# Designing a minibinder against a Bdellovibrionales DUF4388 protein

The binder covers a surface formed by one helix of the target, a neighboring strand and the loops around them. Nonpolar side chains lie along the helix and strand, with charged and polar groups beside them. The target is a DUF4388 domain-containing protein from unclassified Bdellovibrionales, and the sequence used may represent a single domain of it.

Target sequence: MLFEILNKHYQYHFSGAVNIIQLNGQNIGTIFLKNGRIIHSKTNNYANEQALIYLIYLVFHEPKNYKIMSEAGDHFFLATETIGDLKSILKKFKKFHDEILQIKKLGYNFFSNYQLSPDQTTSRNTLSTIDFQVLSEIIERKNVSRLLYENQLAETDLFFSIQNLMDKGIIKQQEEA

The starting design is a helical minibinder of 74 residues: MSILERLVRIARERFPGESPYSLEELARTFLRIVERNGDKYSDDELERVFEIFLLVQEKYFPGDYEKFIERFSR

Structure prediction before any mutation:
């Protein structure tokens, strides 16, 4: 559904905004296009490529929970460069989707305990605001279930962050039953 | 040199404009959290893990330092 809309906009050189709206009417993110090419995207917690992949993921997994509304307009003030063409974005989305499936197969979940890992080598510059929120929760509570159940972060945000922090060696999963 | 003194040195390098009292409180809070959580680290591992802890603290400086300490002090 979202991919079909973006592909049509590419073919017809659409300029404007594509809004992703929950059934309750809340706009959770927007994709901005110029001449069919994606120039910017945003959500509450993400911008540009990350926001785009996140929105594609949400609509892909729960298409009935979102309404997609396109509105023509000029948003050139938002961008100096394109994010990429639709084909490259589909490749990145497929990689992202496969990574989420692998995380779930490894048994990473919101109830697992985590601790800070002494084996990390990662620069601060690669961590998002969400990563710091997850780190703070792990330091305080060893798991992230509160962030999910208190609706502070979406399930996908938590999986992205857990995977990113694990990949960078910043956290490790504890070996409890 | 004690593990506390080693951690304060690391914190001073990361936050050179902060008071020595604040940096010592930060290191003591970290050690308290590690003990509370039951995590087992060597002294060298504590230094490396402390750098991760400081990354989290860095998001709160300069305006939110008291919020950070308060969150982890209790």
């Amino acid at each position: 559904m979202l991919f079909e809309i973006l592909n049509k906009h590419y073919q017809y050189h659409f300029s404007g905004a594509v809004n992703i709206i929950q059934l309750n009417g809340q706009n959770i993110g927007t994709i901005f296009l110029k001449n069919g090419r994606i120039i910017h995207s945003k959500t509450n917690n993400y911008a540009n490529e990350q926001a785009l992949i996140y929105l594609i993921y949400l609509v892909f997994h729960e298409p009935k929970n979102y309404k997609i509304m396109s509105e023509a307009g000029d948003h050139f003030f938002l961008a100096t460069e394109t994010i990429g063409d639709l084909k490259s974005i589909l490749k990145k989305f497929k990689k992202f989707h496969d990574e989420i499936l692998q995380i779930k197969k490894l048994g990473y979940n919101f109830f697992s305990n985590y601790q800070l890992s002494p084996d990390q080598t990662t620069s601060r510059n690669t961590l998002s605001t969400i990563d710091f929120q997850v780190l703070s929760e792990i330091i305080e509570r060893k798991n992230v279930s509160r962030l999910l159940y208190e609706n502070q972060l979406a399930e996908t945000d938590l999986f992205f962050s857990i995977q990113n922090l694990m990949d960078k060696g910043i956290i490790k999963q504890q070996e409890e039953a | 040199m004690s593990i506390l003194e080693r951690l304060v040195r690391i914190a001073r390098e990361r936050f050179p404009g902060e008071s020595p009292y604040s940096l010592e409180e930060l290191a003591r809070t970290f050690l308290r959290i590690v003990e509370r959580n039951g995590d087992k680290y060597s002294d060298d591992e504590l230094e490396r893990v402390f750098e991760i802890f400081l990354l989290v603290q860095e998001k709160y400086f300069p305006g939110d330092y008291e919020k950070f300490i308060e969150r982890f002090s209790r």

All structures and outcomes described here are predictions from a model, and none has been checked in an experiment.

At the start, the binder's third helix lies across target Leu116, Pro118, Leu135 and Ile139. Its second helix and the following loop meet target Ile139, Lys142 and Gln115, while its fourth helix reaches target Glu140. Each candidate carries several changes to the binder and is compared with the parent, the best design up to that point.

## The helices around target Ile139

The first candidate changes isoleucine 33 to valine, aspartate 39 to histidine, glutamate 58 to asparagine and phenylalanine 72 to arginine. It ranks far worse, and the model cannot place it reliably on the target. In the parent, binder Ile33 and Phe72 rest against target Ile139, while binder Asp39 and Glu58 form salt bridges with target Lys142 and Arg124, respectively. Removing those acids while putting a charge into a nonpolar contact could explain the loss, but no single change can be blamed.

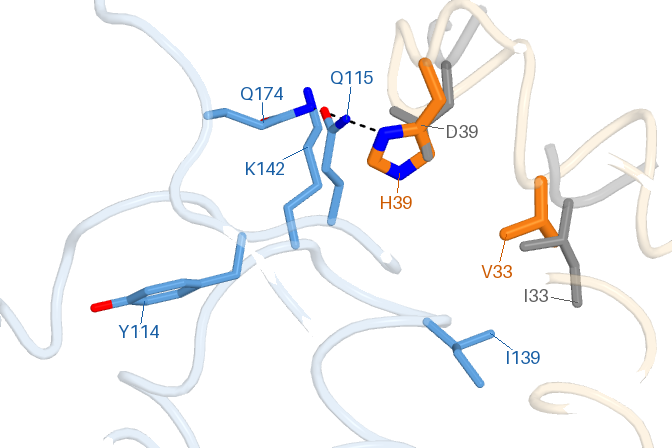
Aspartate 39 to histidine and isoleucine 33 to valine, with old side chains in gray, new ones in orange and target residues, including Gln115, Ile139 and Lys142, in blue. The close-ups each come from a single predicted structure, whose polar contacts are dashed; some don't hold up in repeat predictions, and the text doesn't count them.

Changing lysine 40 to arginine and glutamate 51 to isoleucine is predicted to boost binding, and this candidate becomes the parent. Neither position, in the loop and third helix respectively, holds a steady contact before or after. Elsewhere, binder Tyr41 gains packing against target Leu116, and binder Tyr60 against target Gln133. The benefit may be indirect, since contacts at the changed positions do not explain it.

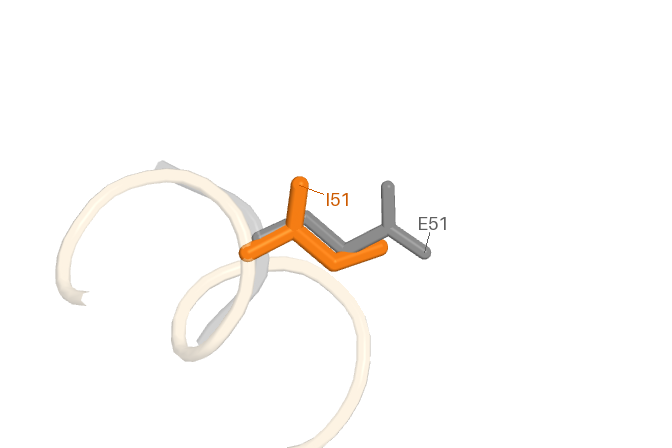
Glutamate 51 to isoleucine, with no target residue near enough to draw.

The next candidate combines isoleucine 33 to leucine, phenylalanine 53 to tyrosine, glutamate 58 to phenylalanine and phenylalanine 72 to leucine. Predicted affinity falls sharply, so the parent stays. The binder shifts on the target: its Leu33 only grazes target Ile139 and Glu140, and its Leu72 loses the packing that phenylalanine makes with target Ser136, Ile139 and Glu140. Binder Tyr53 still meets Ile139, and position 58 has no steady contact in either design. Poorer packing around Ile139 is a likely cause, suggesting that shape matters here as well as nonpolar character.

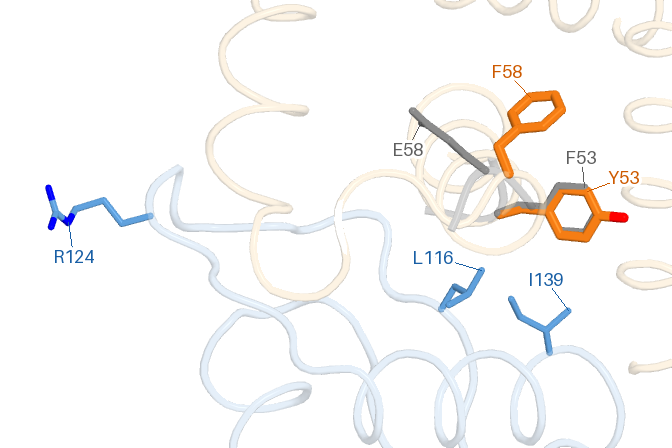
Phenylalanine 53 to tyrosine and glutamate 58 to phenylalanine, shown with target Leu116, Arg124 and Ile139.

## The binder loop and the end of the third helix

With aspartate 39 to tryptophan and tyrosine 60 to phenylalanine, the design ranks better, and both changes are carried forward. In the parent's loop, Asp39 touches target Gln115 and hydrogen bonds to target Gln174. Tryptophan spreads over target Gln115, Leu116, Ile138 and Gln174 and hydrogen bonds to the backbone of target Tyr114. Its broad ring with an NH donor appears to suit this partly polar patch. On the third helix, Phe60 keeps the contacts with target Gln133 and Ser136 and adds Phe132, so either change may contribute.

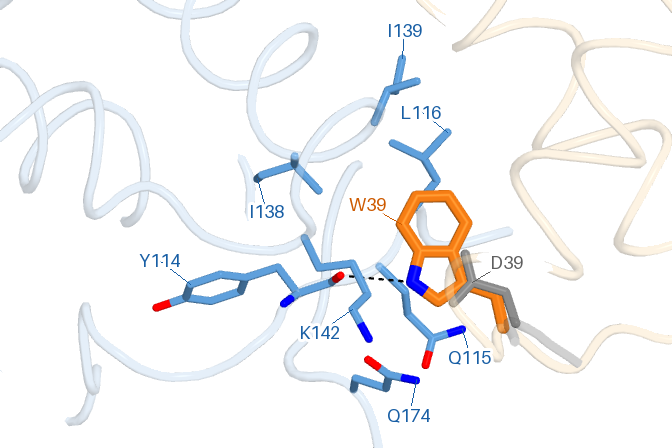
Aspartate 39 to tryptophan, among target residues including Tyr114, Gln115, Leu116, Ile138 and Gln174.

Arginine 40 to asparagine, paired with lysine 59 to asparagine, leaves predicted affinity about the same, and the parent is retained. Binder position 40 still brushes target Gln115, and position 59 still lies against target Phe132. Binder Trp39 loses its hydrogen bond to target Tyr114 at no evident cost, which suggests that this bond is dispensable.

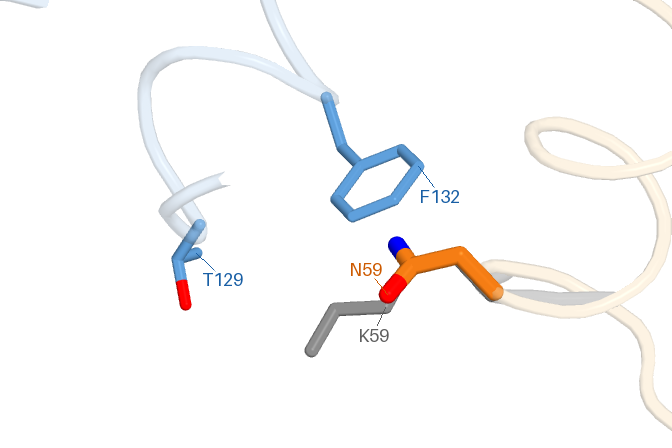
Lysine 59 to asparagine, beside target Thr129 and Phe132.

Changing tryptophan 39 to arginine and leucine 55 to lysine is strongly disfavored by the calculation, which finds no dependable bound arrangement. The candidate gives up the ring that covers target Leu116 and Ile138, along with the third-helix leucine that contacts target Arg124. Lost packing and repulsion between the new lysine and Arg124 are both plausible causes. Neither change is kept.

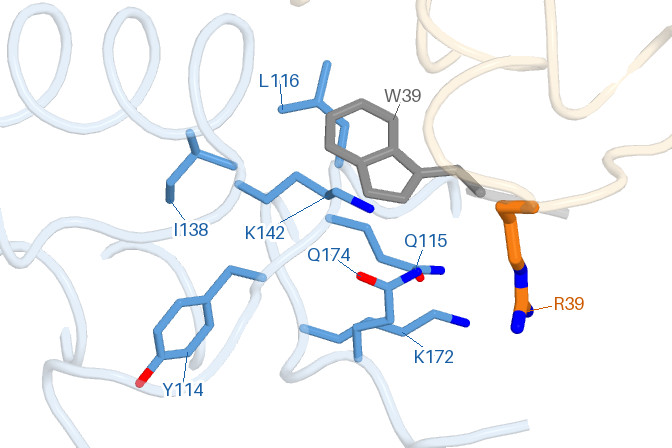
Tryptophan 39 to arginine, with target residues including Tyr114, Leu116, Ile138, Lys142 and Lys172.

## The third helix along target Phe132 and Leu135

A candidate carrying threonine 29 to valine, isoleucine 33 to valine, lysine 59 to glutamine and phenylalanine 60 to histidine ranks level with the parent and is not adopted. Binder position 29 makes no steady contact either way, Val33 retains target Ile139, and Gln59 retains target Phe132. Binder His60 only skims the patch that phenylalanine covers, and the backbone of binder Gly38 loses a hydrogen bond to target Gln174. These losses seem to be tolerated, unless the other changes offset them.

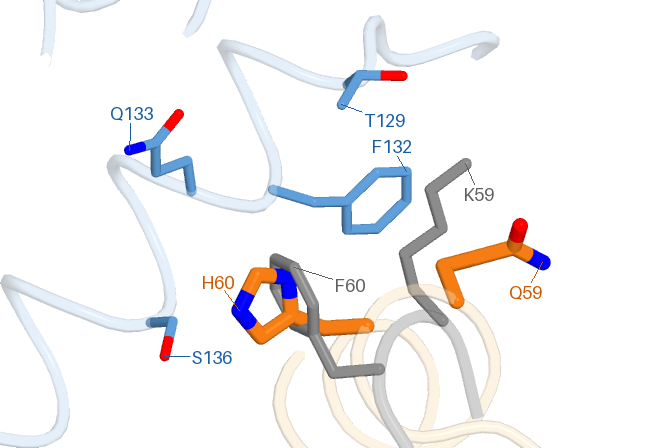
Phenylalanine 60 to histidine and lysine 59 to glutamine, with target Thr129, Phe132, Gln133 and Ser136.

Valine 49 to isoleucine, isoleucine 52 to leucine, valine 56 to isoleucine and phenylalanine 60 to tyrosine are together expected to hurt, and the parent stands. All lie on the third helix. Binder Ile49 adds target Ser117, but Leu52 loses target Gln120 and Leu135. Binder Ile56 trades target Ser136 for Phe132, while Tyr60 keeps only Ser136. The hydrogen bond from binder Arg71 to Ser136 also disappears. This face may fit closely enough that even conservative changes in size and branching disturb it.

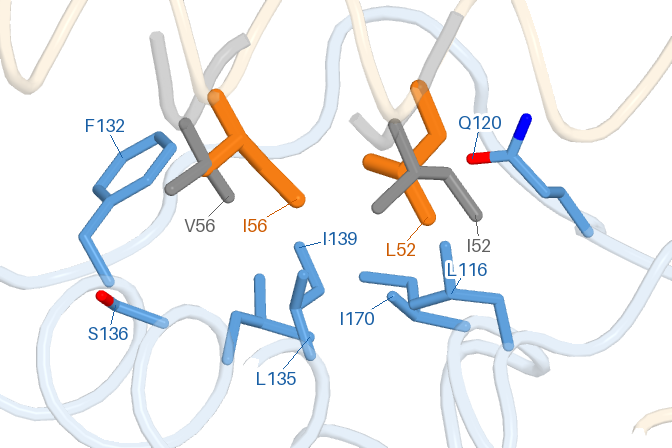
Isoleucine 52 to leucine and valine 56 to isoleucine, with target residues including Leu116, Gln120, Leu135 and Ile170.

## The second and fourth helices

When lysine 59 to isoleucine is combined with arginine 71 to alanine, predicted affinity falls and the candidate is set aside. Binder Ile59 contacts target Phe132 as lysine does. On the fourth helix, alanine cannot replace the arginine's salt bridge to target Glu140 or its hydrogen bond to target Ser136. That loss is the likelier explanation, although the changes are not tested separately.

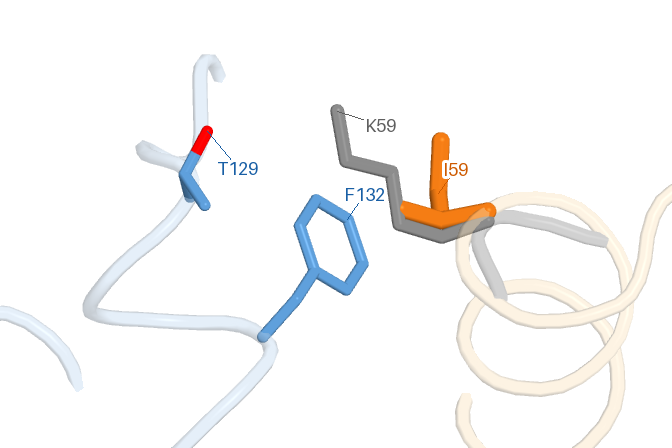
Lysine 59 to isoleucine, next to target Thr129 and Phe132.

The next candidate changes phenylalanine 30 to leucine, isoleucine 33 to valine, isoleucine 51 back to glutamate and proline 62 to glycine. It is favored by the calculation and becomes the parent. Of the new residues, only Val33 contacts the target steadily, resting on Ile139 as isoleucine does. Elsewhere, binder Leu55 gains target Phe132, and binder Arg71 gains a salt bridge to target Glu137 and packing against Glu140, while binder Val56 loses target Ser136. A small adjustment of the helices may be responsible, but it cannot be traced to one change.

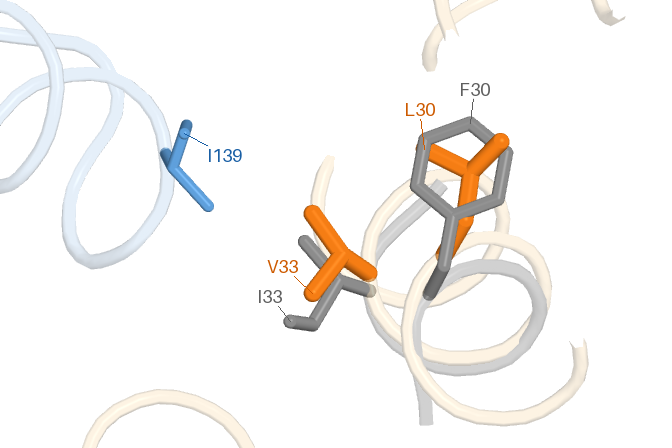
Isoleucine 33 to valine and phenylalanine 30 to leucine, shown with target Ile139.

## The target backbone near Lys142 and the surrounding interface

Asparagine 37 to lysine with phenylalanine 50 to alanine is predicted to diminish binding, so neither is kept. At the end of the binder's second helix, Asn37 hydrogen bonds to the backbone of target Ile139, lies against target Lys142 and bonds through its own backbone to Lys142 and Gln174. Lysine bonds instead to the backbone of target Ile138 and Arg141, keeping Gln174 but losing Lys142. The salt bridge from binder Arg71 to target Glu137 also goes. Position 50 has no steady target contact, though alanine there might weaken the binder's own packing.

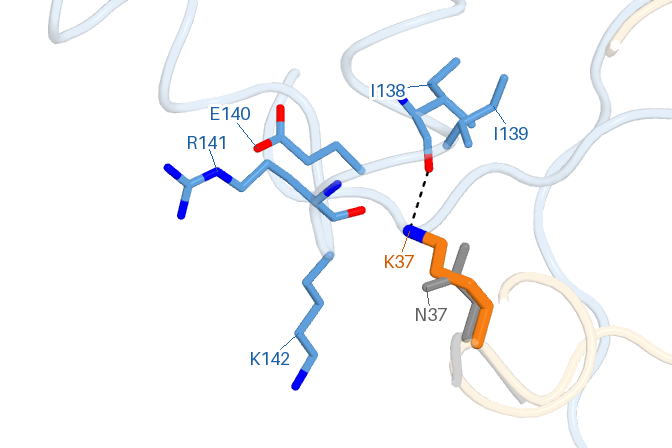
Asparagine 37 to lysine, beside target Ile138 through Lys142.

Changing asparagine 37 to serine, arginine 40 to asparagine, leucine 46 to lysine and lysine 59 to glutamine gives a candidate that ranks worse and is dropped. Binder Ser37 keeps only its backbone hydrogen bond to target Lys142. Binder Asn40 and Lys46 make no steady contact, while Gln59 moves from target Phe132 to the backbone of Leu127. Binder Arg36 also loses its bond to target Ile139, and Trp39 its contact with target Ile138. Serine may be too short to hold this corner in place.

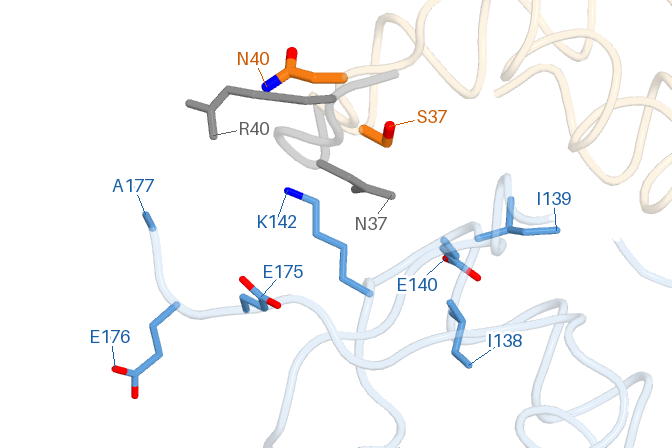
Asparagine 37 to serine and arginine 40 to asparagine, with target residues including Ile139, Lys142 and Ala177.

The pairing of asparagine 37 to lysine with lysine 59 to glutamine is expected to hurt, leaving the parent in place. Binder Gln59 stays against target Phe132. Binder Lys37 again bonds to the backbone of target Ile138 and Arg141 and gives up Lys142, and the salt bridge to target Glu137 is again lost. The same pattern with binder Phe50 intact points toward position 37.

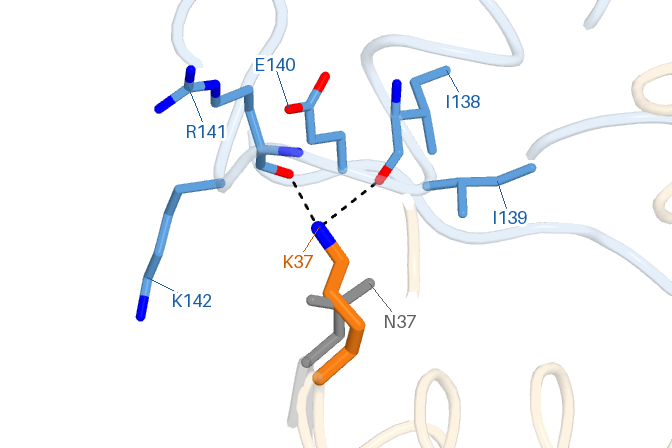
Asparagine 37 to lysine, with target Ile138, Ile139, Glu140, Arg141 and Lys142.

Valine 33 to proline, tyrosine 41 to histidine, isoleucine 52 to leucine and arginine 71 to lysine together rank far worse and are discarded. No reliable complex emerges, so only the parent's contacts offer clues. Proline may distort the second helix where it meets target Ile139, and histidine may miss the hydrogen bonds that binder Tyr41 makes to target Gln115 and Leu116. The other changes alter side chains that contact target Leu135 and the acidic pair Glu137 and Glu140.

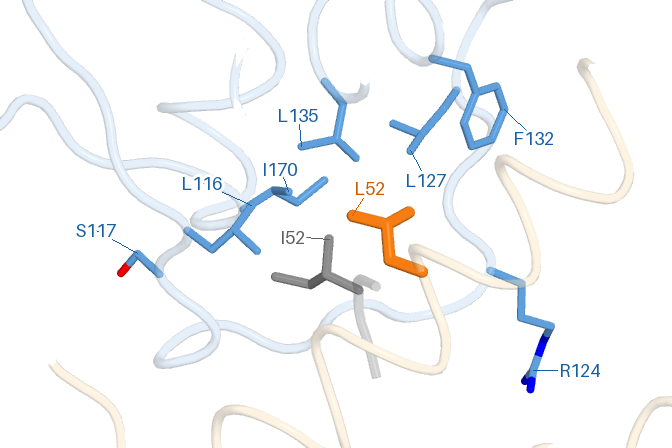
Isoleucine 52 to leucine, among target residues including Leu116, Leu135 and Ile170.

Lysine 59 to glutamine with glutamate 70 to arginine makes little difference to predicted affinity, and the parent is kept. Binder Gln59 maintains the contact with target Phe132, and position 70 on the fourth helix has no steady partner with either charge. Glutamine at 59 thus appears harmless, strengthening the inference that Lys37 causes the loss when the two are paired.

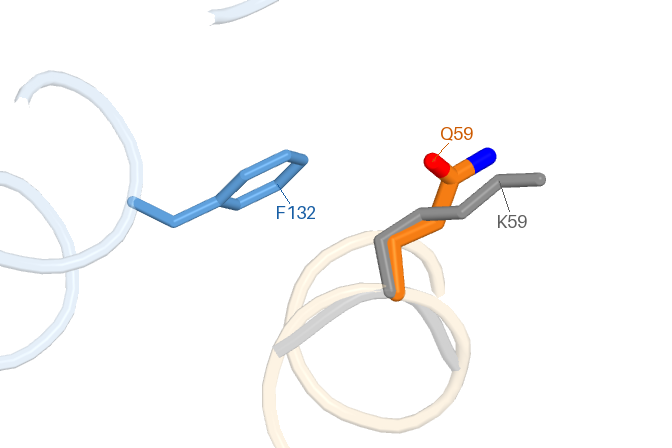
Lysine 59 to glutamine, beside target Phe132.

With valine 33 to isoleucine, asparagine 37 to arginine, tryptophan 39 to tyrosine and arginine 40 to asparagine, the candidate is disfavored by the calculation. Binder Arg37 bonds to the backbone of target Ile138, Ile139 and Glu140 but loses the bonds from its own backbone to target Lys142 and Gln174. Binder Tyr39 reaches only target Gln115, and Asn40 has no steady contact. Binder Ile33 touches target Ile139 only lightly, and Arg36 loses its bond to that residue. The new hydrogen bonds apparently fail to make up for these losses, and the parent remains.

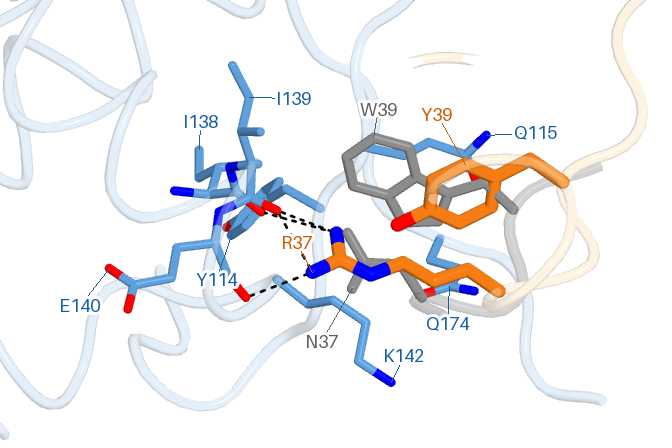
Asparagine 37 to arginine and tryptophan 39 to tyrosine, with target residues including Gln115, Ile138, Lys142 and Gln174.

## The interface as a whole

The best design is the candidate that introduces Leu30 and Gly62, and it ranks far better than the start. It also differs from the start at Val33, Trp39, Arg40 and Phe60, and its interface is modelled with confidence.

Final sequence: MSILERLVRIARERFPGESPYSLEELARTLLRVVERNGWRYSDDELERVFEIFLLVQEKFFGGDYEKFIERFSR

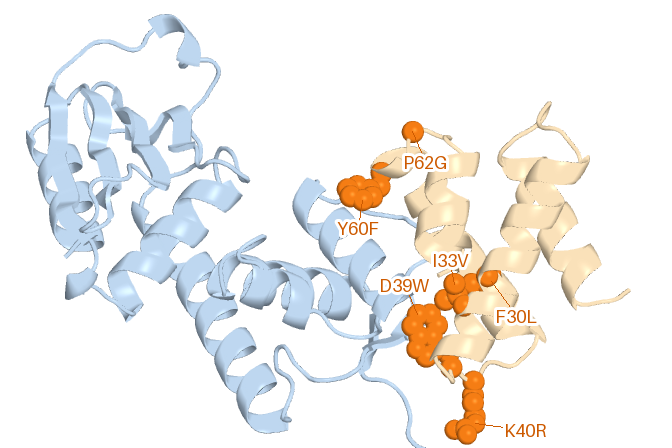
The whole final complex, with the target in pale blue, the binder in pale orange and side chains that differ from the start as orange spheres.

The predictions favor a closely fitted nonpolar center, with binder Val33, Phe53, Val56 and Phe72 around target Ile139, Val49 on target Leu116 and Pro118, and Ile52 on target Leu135 and Ile170. Beside this center, they favor a broad tryptophan ring at binder position 39, a hydrogen-bonding tyrosine at 41 and an arginine at 71 facing target Glu137 and Glu140. Most of these preferences rest on combined changes. The best supported is the compact amide of binder Asn37, since every candidate with lysine, serine or arginine there ranks worse.

Near target Phe132 the predictions allow more freedom: binder position 59 accepts lysine, asparagine or glutamine, and at 60 phenylalanine packs most fully, though histidine is tolerated. They argue against combinations that put positive charge at binder positions 39 and 55, remove the ring at 72, shorten Arg71, place proline in the second helix or reshape several third-helix contacts at once.